# Shaping a minibinder against a DUF2203 protein

A tryptophan on a β-strand marks this binding site on the DUF2203 domain-containing protein from Acidobacteriota. The surrounding helices and loops offer nonpolar side chains, arginines and exposed backbone.

Target sequence: MGRIFTLDEARALMPQVKAVTEPVYTLAASLAEELSQAEDAKDEARAEDLRDRLQVLVRTWQQSMQDLEADVKGLWLVDFDSGDGYWCWAYPEESLDHWHSYEGGFRSRVPADQRPGVQA

Starting minibinder, 69 residues: MDKVERLKEAYERAAREVSSREAKRYLEDNLAYFLSIVEEAGDDEKVKRFVDRSEILQPFLLELFERRR

Folding the sequences together gives this model.
Amino acid sequence: MGRIFTLDEARALMPQVKAVTEPVYTLAASLAEELSQAEDAKDEARAEDLRDRLQVLVRTWQQSMQDLEADVKGLWLVDFDSGDGYWCWAYPEESLDHWHSYEGGFRSRVPADQRPGVQA
Amino acid sequence: MDKVERLKEAYERAAREVSSREAKRYLEDNLAYFLSIVEEAGDDEKVKRFVDRSEILQPFLLELFERRR
């Protein structure tokens, strides 16, 4: 859908991806716990407010990743198009070290150095 | 039925209710990610909190997919 990345190019963006994602995950986790409590207490006005805030937070995170030309594949999955699949990062992984085919998805990912067709 | 199994069933149910193959794959990938975190966890309390948070956040996944388009 846009930019094609080498592994090194995608890795160069990972500090930004992580710097944006960590605070968003932390706030989302906090809001999710508050939402659970509001639902248990049947506090519908607070629950609705927390759902709205979570929606805005998640939409904003997605836009930030799209501004880096990355694809969001879920909470909390970020993929970079490699031209033959995706370089795949999942929060809270320290580094970008996996790849999967366009068809295979997260479950089929392999270490980046084991991408099919890579032979020295 | 434990919380991990309930979460798995919720994702599978949501995937059956969508008509788009792309949306179905999106949900299935997120389930696979959540299960990988559970399998790697060495602390039951961390697993419980992670599963609880994932359950609450699940409804927002389809909206993320729709907004990409």

All structures and binding effects described here are model predictions, and experiments might show something different.

At the start, binder helix 2 hydrogen-bonds to the target's backbone through Asp29, Asn30 and Tyr33. Binder helix 3 lays Ile56, Leu57, Phe60 and Leu64 against the target's helices. Each mutant is built on, and compared with, the best design so far, called the current lead.

## Asn30Gln and Ile56Ala

The Asn30Gln and Ile56Ala mutant ranks better than the start and becomes the current lead. The longer Gln30 keeps the hydrogen bond to the backbone of target Leu75 and now also packs against that residue, while giving up the bond to target Lys73. Ala56 loses touch with target Ala32, and binder Phe50 and Ser54 newly engage target Trp76. Neither mutation can be credited alone.

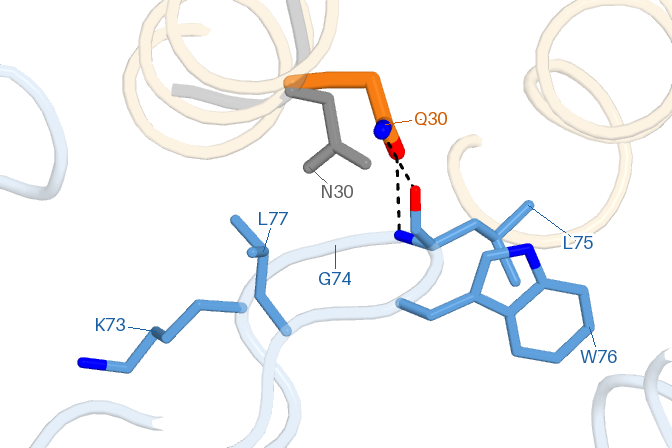
Asn30Gln beside target Lys73 to Leu77, with the old side chain gray, the new one orange and target residues blue. The close-ups each come from a single predicted structure, whose polar contacts are dashed; the text counts only contacts that most of the models share.

## Leu57Phe

Leu57Phe is computed to be strongly unfavorable. Leu57 nestles among target Ala28, Leu54 and Trp76, whereas the mutant cannot be placed reliably on the target. The larger ring may not fit the interface as it stands.

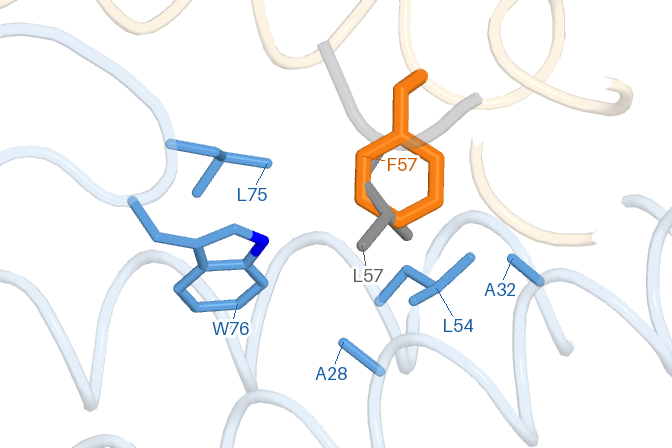
Leu57Phe among target Ala28, Leu54, Leu75 and Trp76.

## Tyr26Asp, Asp29Tyr and Ser54Leu

Together, Tyr26Asp, Asp29Tyr and Ser54Leu rank far worse. In the current lead, Tyr26 rests on target Gly74, Asp29 hydrogen-bonds to the backbone of target Phe106, and Ser54 to target Trp76. No dependable binding mode emerges for the mutant, so the damage cannot be apportioned.

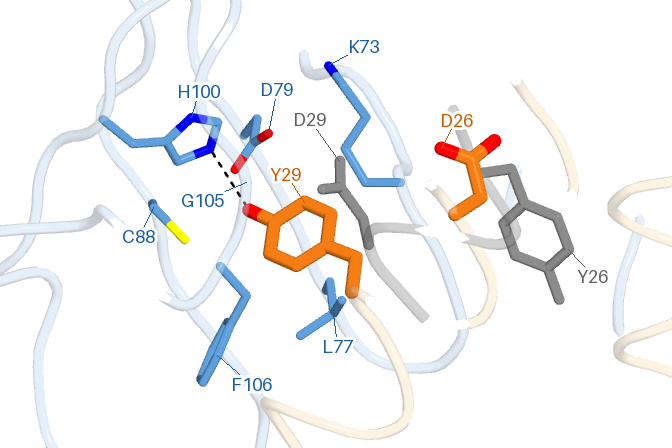
Asp29Tyr and Tyr26Asp near target Lys73, Leu77, Gly105 and Phe106.

## Arg21Glu and Arg25Glu

With Arg21Glu and Arg25Glu, the design is expected to be a weaker binder. These helix 2 charge reversals remove the hydrogen bond from Arg25 to the backbone of target Glu103, a plausible cause. Position 21 makes no lasting contact in either form.

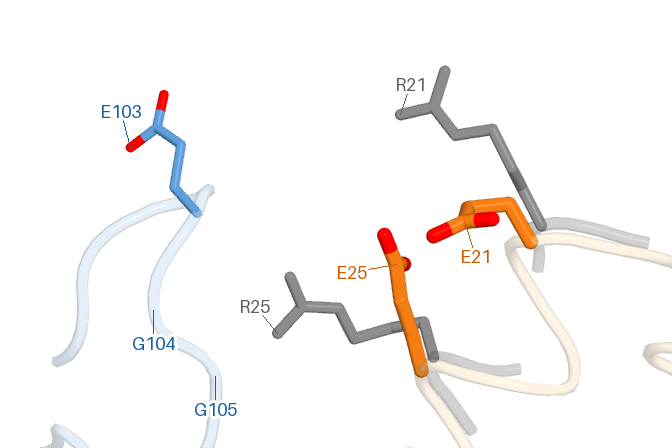
Arg25Glu and Arg21Glu with target Glu103, Gly104 and Gly105.

## Phe60Ile

The predicted effect of Phe60Ile is negative. The ring spans target Arg51, Leu54, Gln55 and Val58, while the shorter, branched isoleucine misses Arg51. The hydrogen bond from binder Ser54 to target Trp76 also disappears. This stretch of target helix seems to suit a broad, flat side chain.

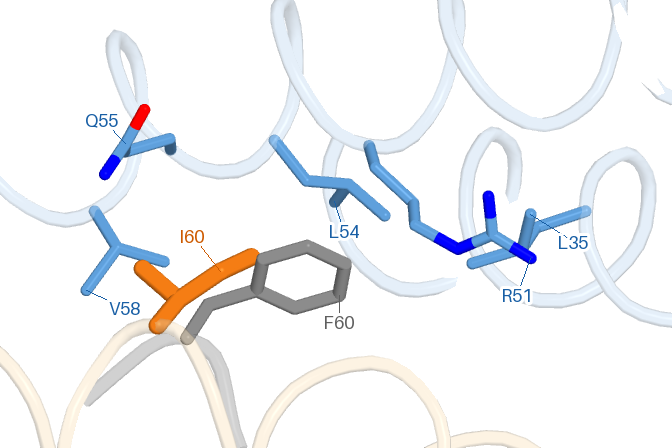
Phe60Ile against target Arg51, Leu54, Gln55 and Val58.

## Arg53Val

Arg53Val is computed to be strongly favorable and is carried forward. Where arginine touches only target Ala29, valine packs with target Tyr25, Ala28, Ala29 and Trp76. A compact hydrophobic group probably matches this largely nonpolar patch better than a long, charged one.

The binder also shifts. Its Glu28 and Asp29 form salt bridges with target Arg107, and its Tyr33 reaches target Trp76 as its Phe50 and Ser54 let go of that residue.

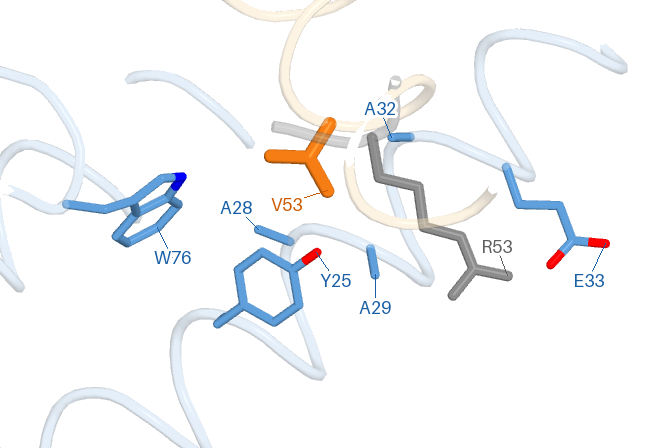
Arg53Val with target Tyr25, Ala28, Ala29 and Trp76.

## Leu64Phe

Leu64Phe ranks far worse than the new lead. Leucine lies against target Gln55, Val58 and Arg59, but the ring meets target Arg59 and Gln62. The binder moves, recovering its earlier Phe50 and Ser54 contacts and losing the salt bridges to target Arg107. Extra bulk here apparently undoes much of the preceding shift.

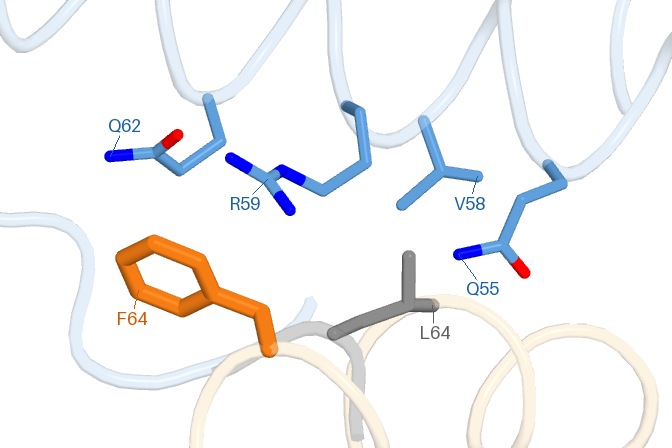
Leu64Phe beside target Gln55, Val58, Arg59 and Gln62.

## Arg21Pro

Arg21Pro is computed to be about neutral and is not retained. Neither residue holds on to the target. Proline often disrupts helices, but may be tolerated here because it falls at the start of helix 2.

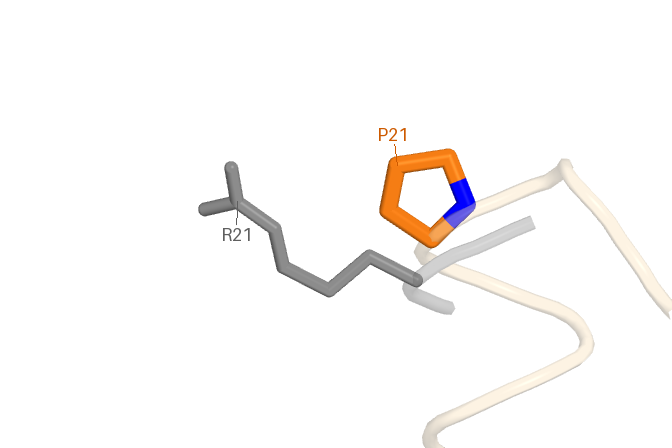
Arg21Pro, with no target residue near enough to draw.

## Arg25Asp, Leu57Phe and Arg68Ile

The predicted effect of Arg25Asp, Leu57Phe and Arg68Ile is positive, and all three enter the current lead. Arg25 only grazes target Glu103 and Arg107, whereas Asp25 forms a salt bridge with the latter. Phe57 keeps leucine's contacts with target Leu54, Val58 and Leu75 and adds target Ala28 and Trp76. Ile68 replaces an unengaged arginine and settles against target Gln62, Val72 and Lys73.

Leu57Phe alone ranks far worse in the earlier lead. The shift accompanying Arg53Val may have made room for the ring, or its companion mutations may offset a cost.

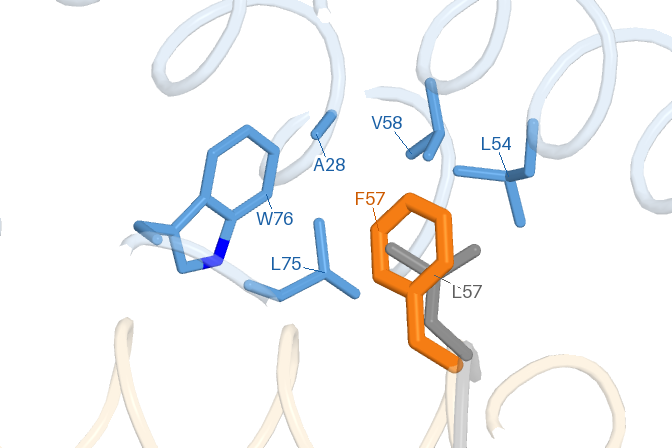
Leu57Phe among target Ala28, Leu54, Val58, Leu75 and Trp76.

## Tyr26Phe, Phe60Leu and Arg67Ser

The Tyr26Phe, Phe60Leu and Arg67Ser mutant is expected to be a much weaker binder. Phe26 rests on target Gly74, which tyrosine only brushes. Leu60 exchanges target Arg51 for Leu54, and Ser67 leaves target Arg59 to hydrogen-bond with target Gln62. As with isoleucine, an aliphatic residue at binder position 60 lacks the ring's reach.

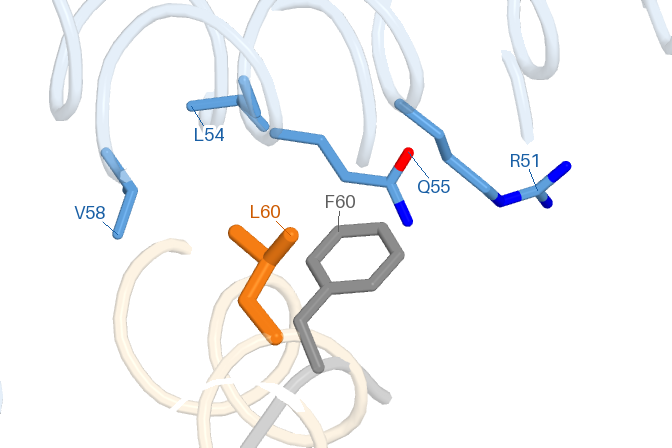
Phe60Leu against target Arg51, Leu54, Gln55 and Val58.

## Tyr26Phe and Arg67Ser

Tyr26Phe with Arg67Ser ranks worse. Phe26 again meets target Gly74, and Ser67 target Gln62. Removing a positive charge beside target Arg59 looks helpful, yet packing on that arginine is lost, as is its salt bridge with binder Glu63. The setback is milder than the previous one, suggesting that Phe60Leu carries its own cost.

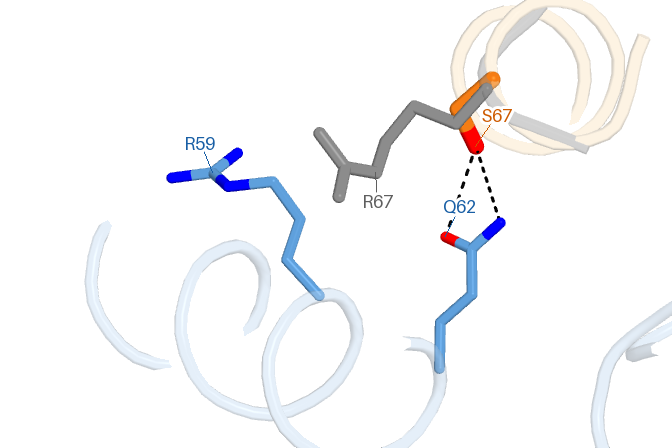
Arg67Ser near target Arg59 and Gln62.

## Tyr26Phe, Glu28Leu and Arg67Ser

Combining Tyr26Phe, Glu28Leu and Arg67Ser is computed to be unfavorable. Binder positions 26 and 67 behave as before, while Leu28 touches target Arg107 but cannot pair with its charge. Losing that salt bridge brings no obvious further penalty here.

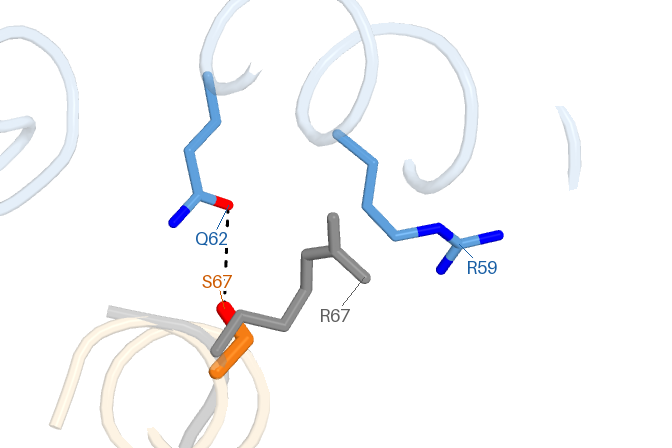
Arg67Ser with target Arg59 and Gln62 alongside.

## Ser54Ala

Ser54Ala has a large negative predicted effect. Neither side chain steadily contacts the target in this lead, so direct contacts do not explain it. Binder Arg49 and Phe50 lose interactions with target Tyr25, hinting that the serine helps position this part of helix 3.

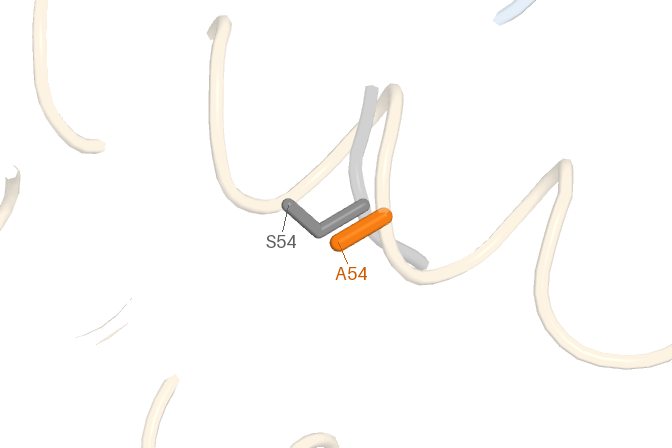
Ser54Ala, with no target residue within drawing distance.

## Tyr26Phe and Glu28Leu

The pair Tyr26Phe and Glu28Leu ranks far worse. Phe26 sits on target Gly74, Leu28 forfeits the salt bridge and scarcely reaches target Arg107, and binder Arg49 and Phe50 loosen their hold on target Tyr25. The pair fares less badly alongside Arg67Ser, so that mutation seems not to be uniformly harmful. Tyr26Phe recurs in these setbacks but is never tested alone.

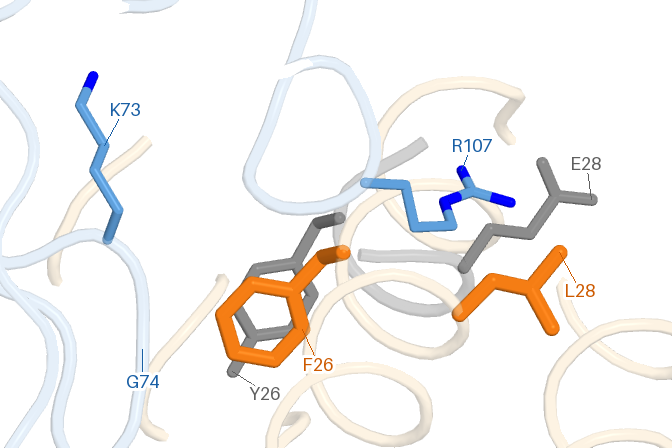
Tyr26Phe and Glu28Leu with target Lys73, Gly74 and Arg107.

## Asp29Glu, Val53Arg and Phe57Leu

Asp29Glu, Val53Arg and Phe57Leu are expected to give a much weaker binder. Glu29 preserves the salt bridge to target Arg107. Arg53 leaves target Trp76 and hydrogen-bonds to target Thr26, while Leu57 moves from target Leu54, Val58 and Leu75 toward the helix bearing target Tyr25. Reversing Arg53Val probably contributes, although this mutant does not isolate it.

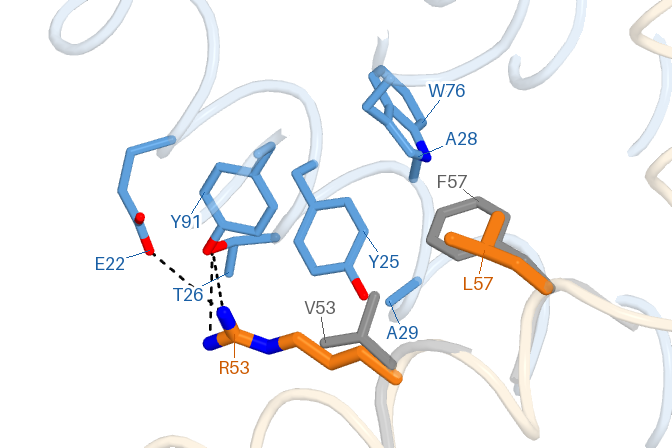
Phe57Leu and Val53Arg near target Tyr25, Thr26, Ala29 and Trp76, with the old binder laid onto the new pose.

## Ser20Asp

Ser20Asp ranks about the same, leaving the current lead in place. This binder loop position has no persistent target contact before or after, consistent with its tolerance of a new charge.

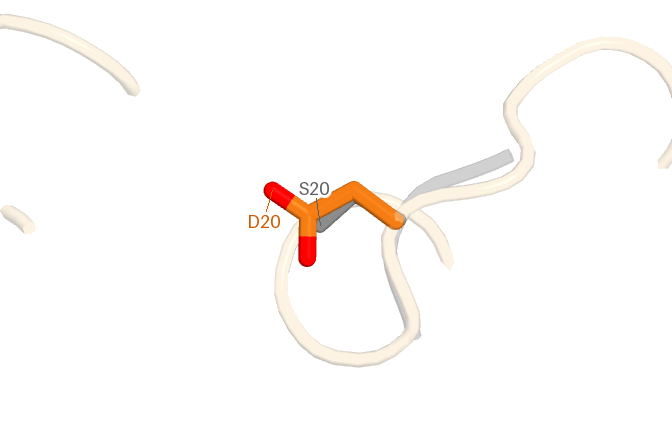
Ser20Asp, with no target residue close enough to appear.

## The resulting design

The best design overall carries Arg25Asp, Asn30Gln, Arg53Val, Ile56Ala, Leu57Phe and Arg68Ile. It ranks far better than the start, and its interface is predicted with confidence.

Final sequence: MDKVERLKEAYERAAREVSSREAKDYLEDQLAYFLSIVEEAGDDEKVKRFVDVSEAFQPFLLELFERIR

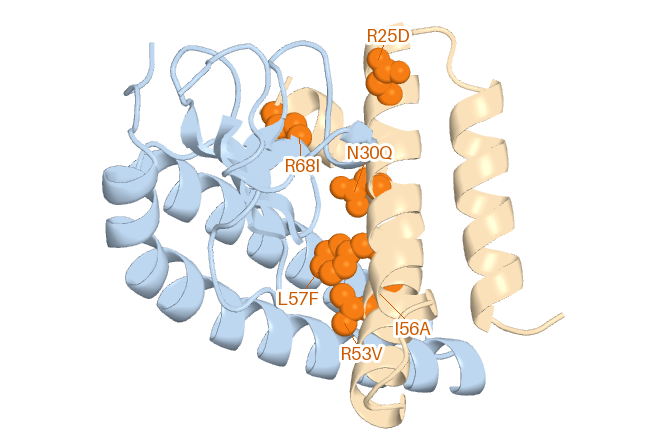
The final complex, with the target pale blue, the binder pale orange and side chains that differ from the start as orange spheres.

## What this target wants from a binder

On binder helix 3, the predictions favor hydrophobic side chains of well-matched size. The clearest case is a compact valine at 53, against target Tyr25, Ala29 and Trp76. They also favor phenylalanine at 60, leucine at 64 and, apparently indirectly, serine at 54. Binder Phe57 and Ile68 extend the packing, though their support comes from a combined mutant and the ring at 57 depends on context.

On binder helix 2, the favored design places acidic residues at 25, 28 and 29 around target Arg107. Binder Gln30 and Tyr33 combine packing with hydrogen bonds to the target's backbone, although Tyr33 is never varied.

The predictions argue against arginine at binder position 53, alanine at 54, smaller aliphatic residues at 60 and phenylalanine at 64. Less certainly, they discourage replacing binder Tyr26, since every combination that does so ranks worse.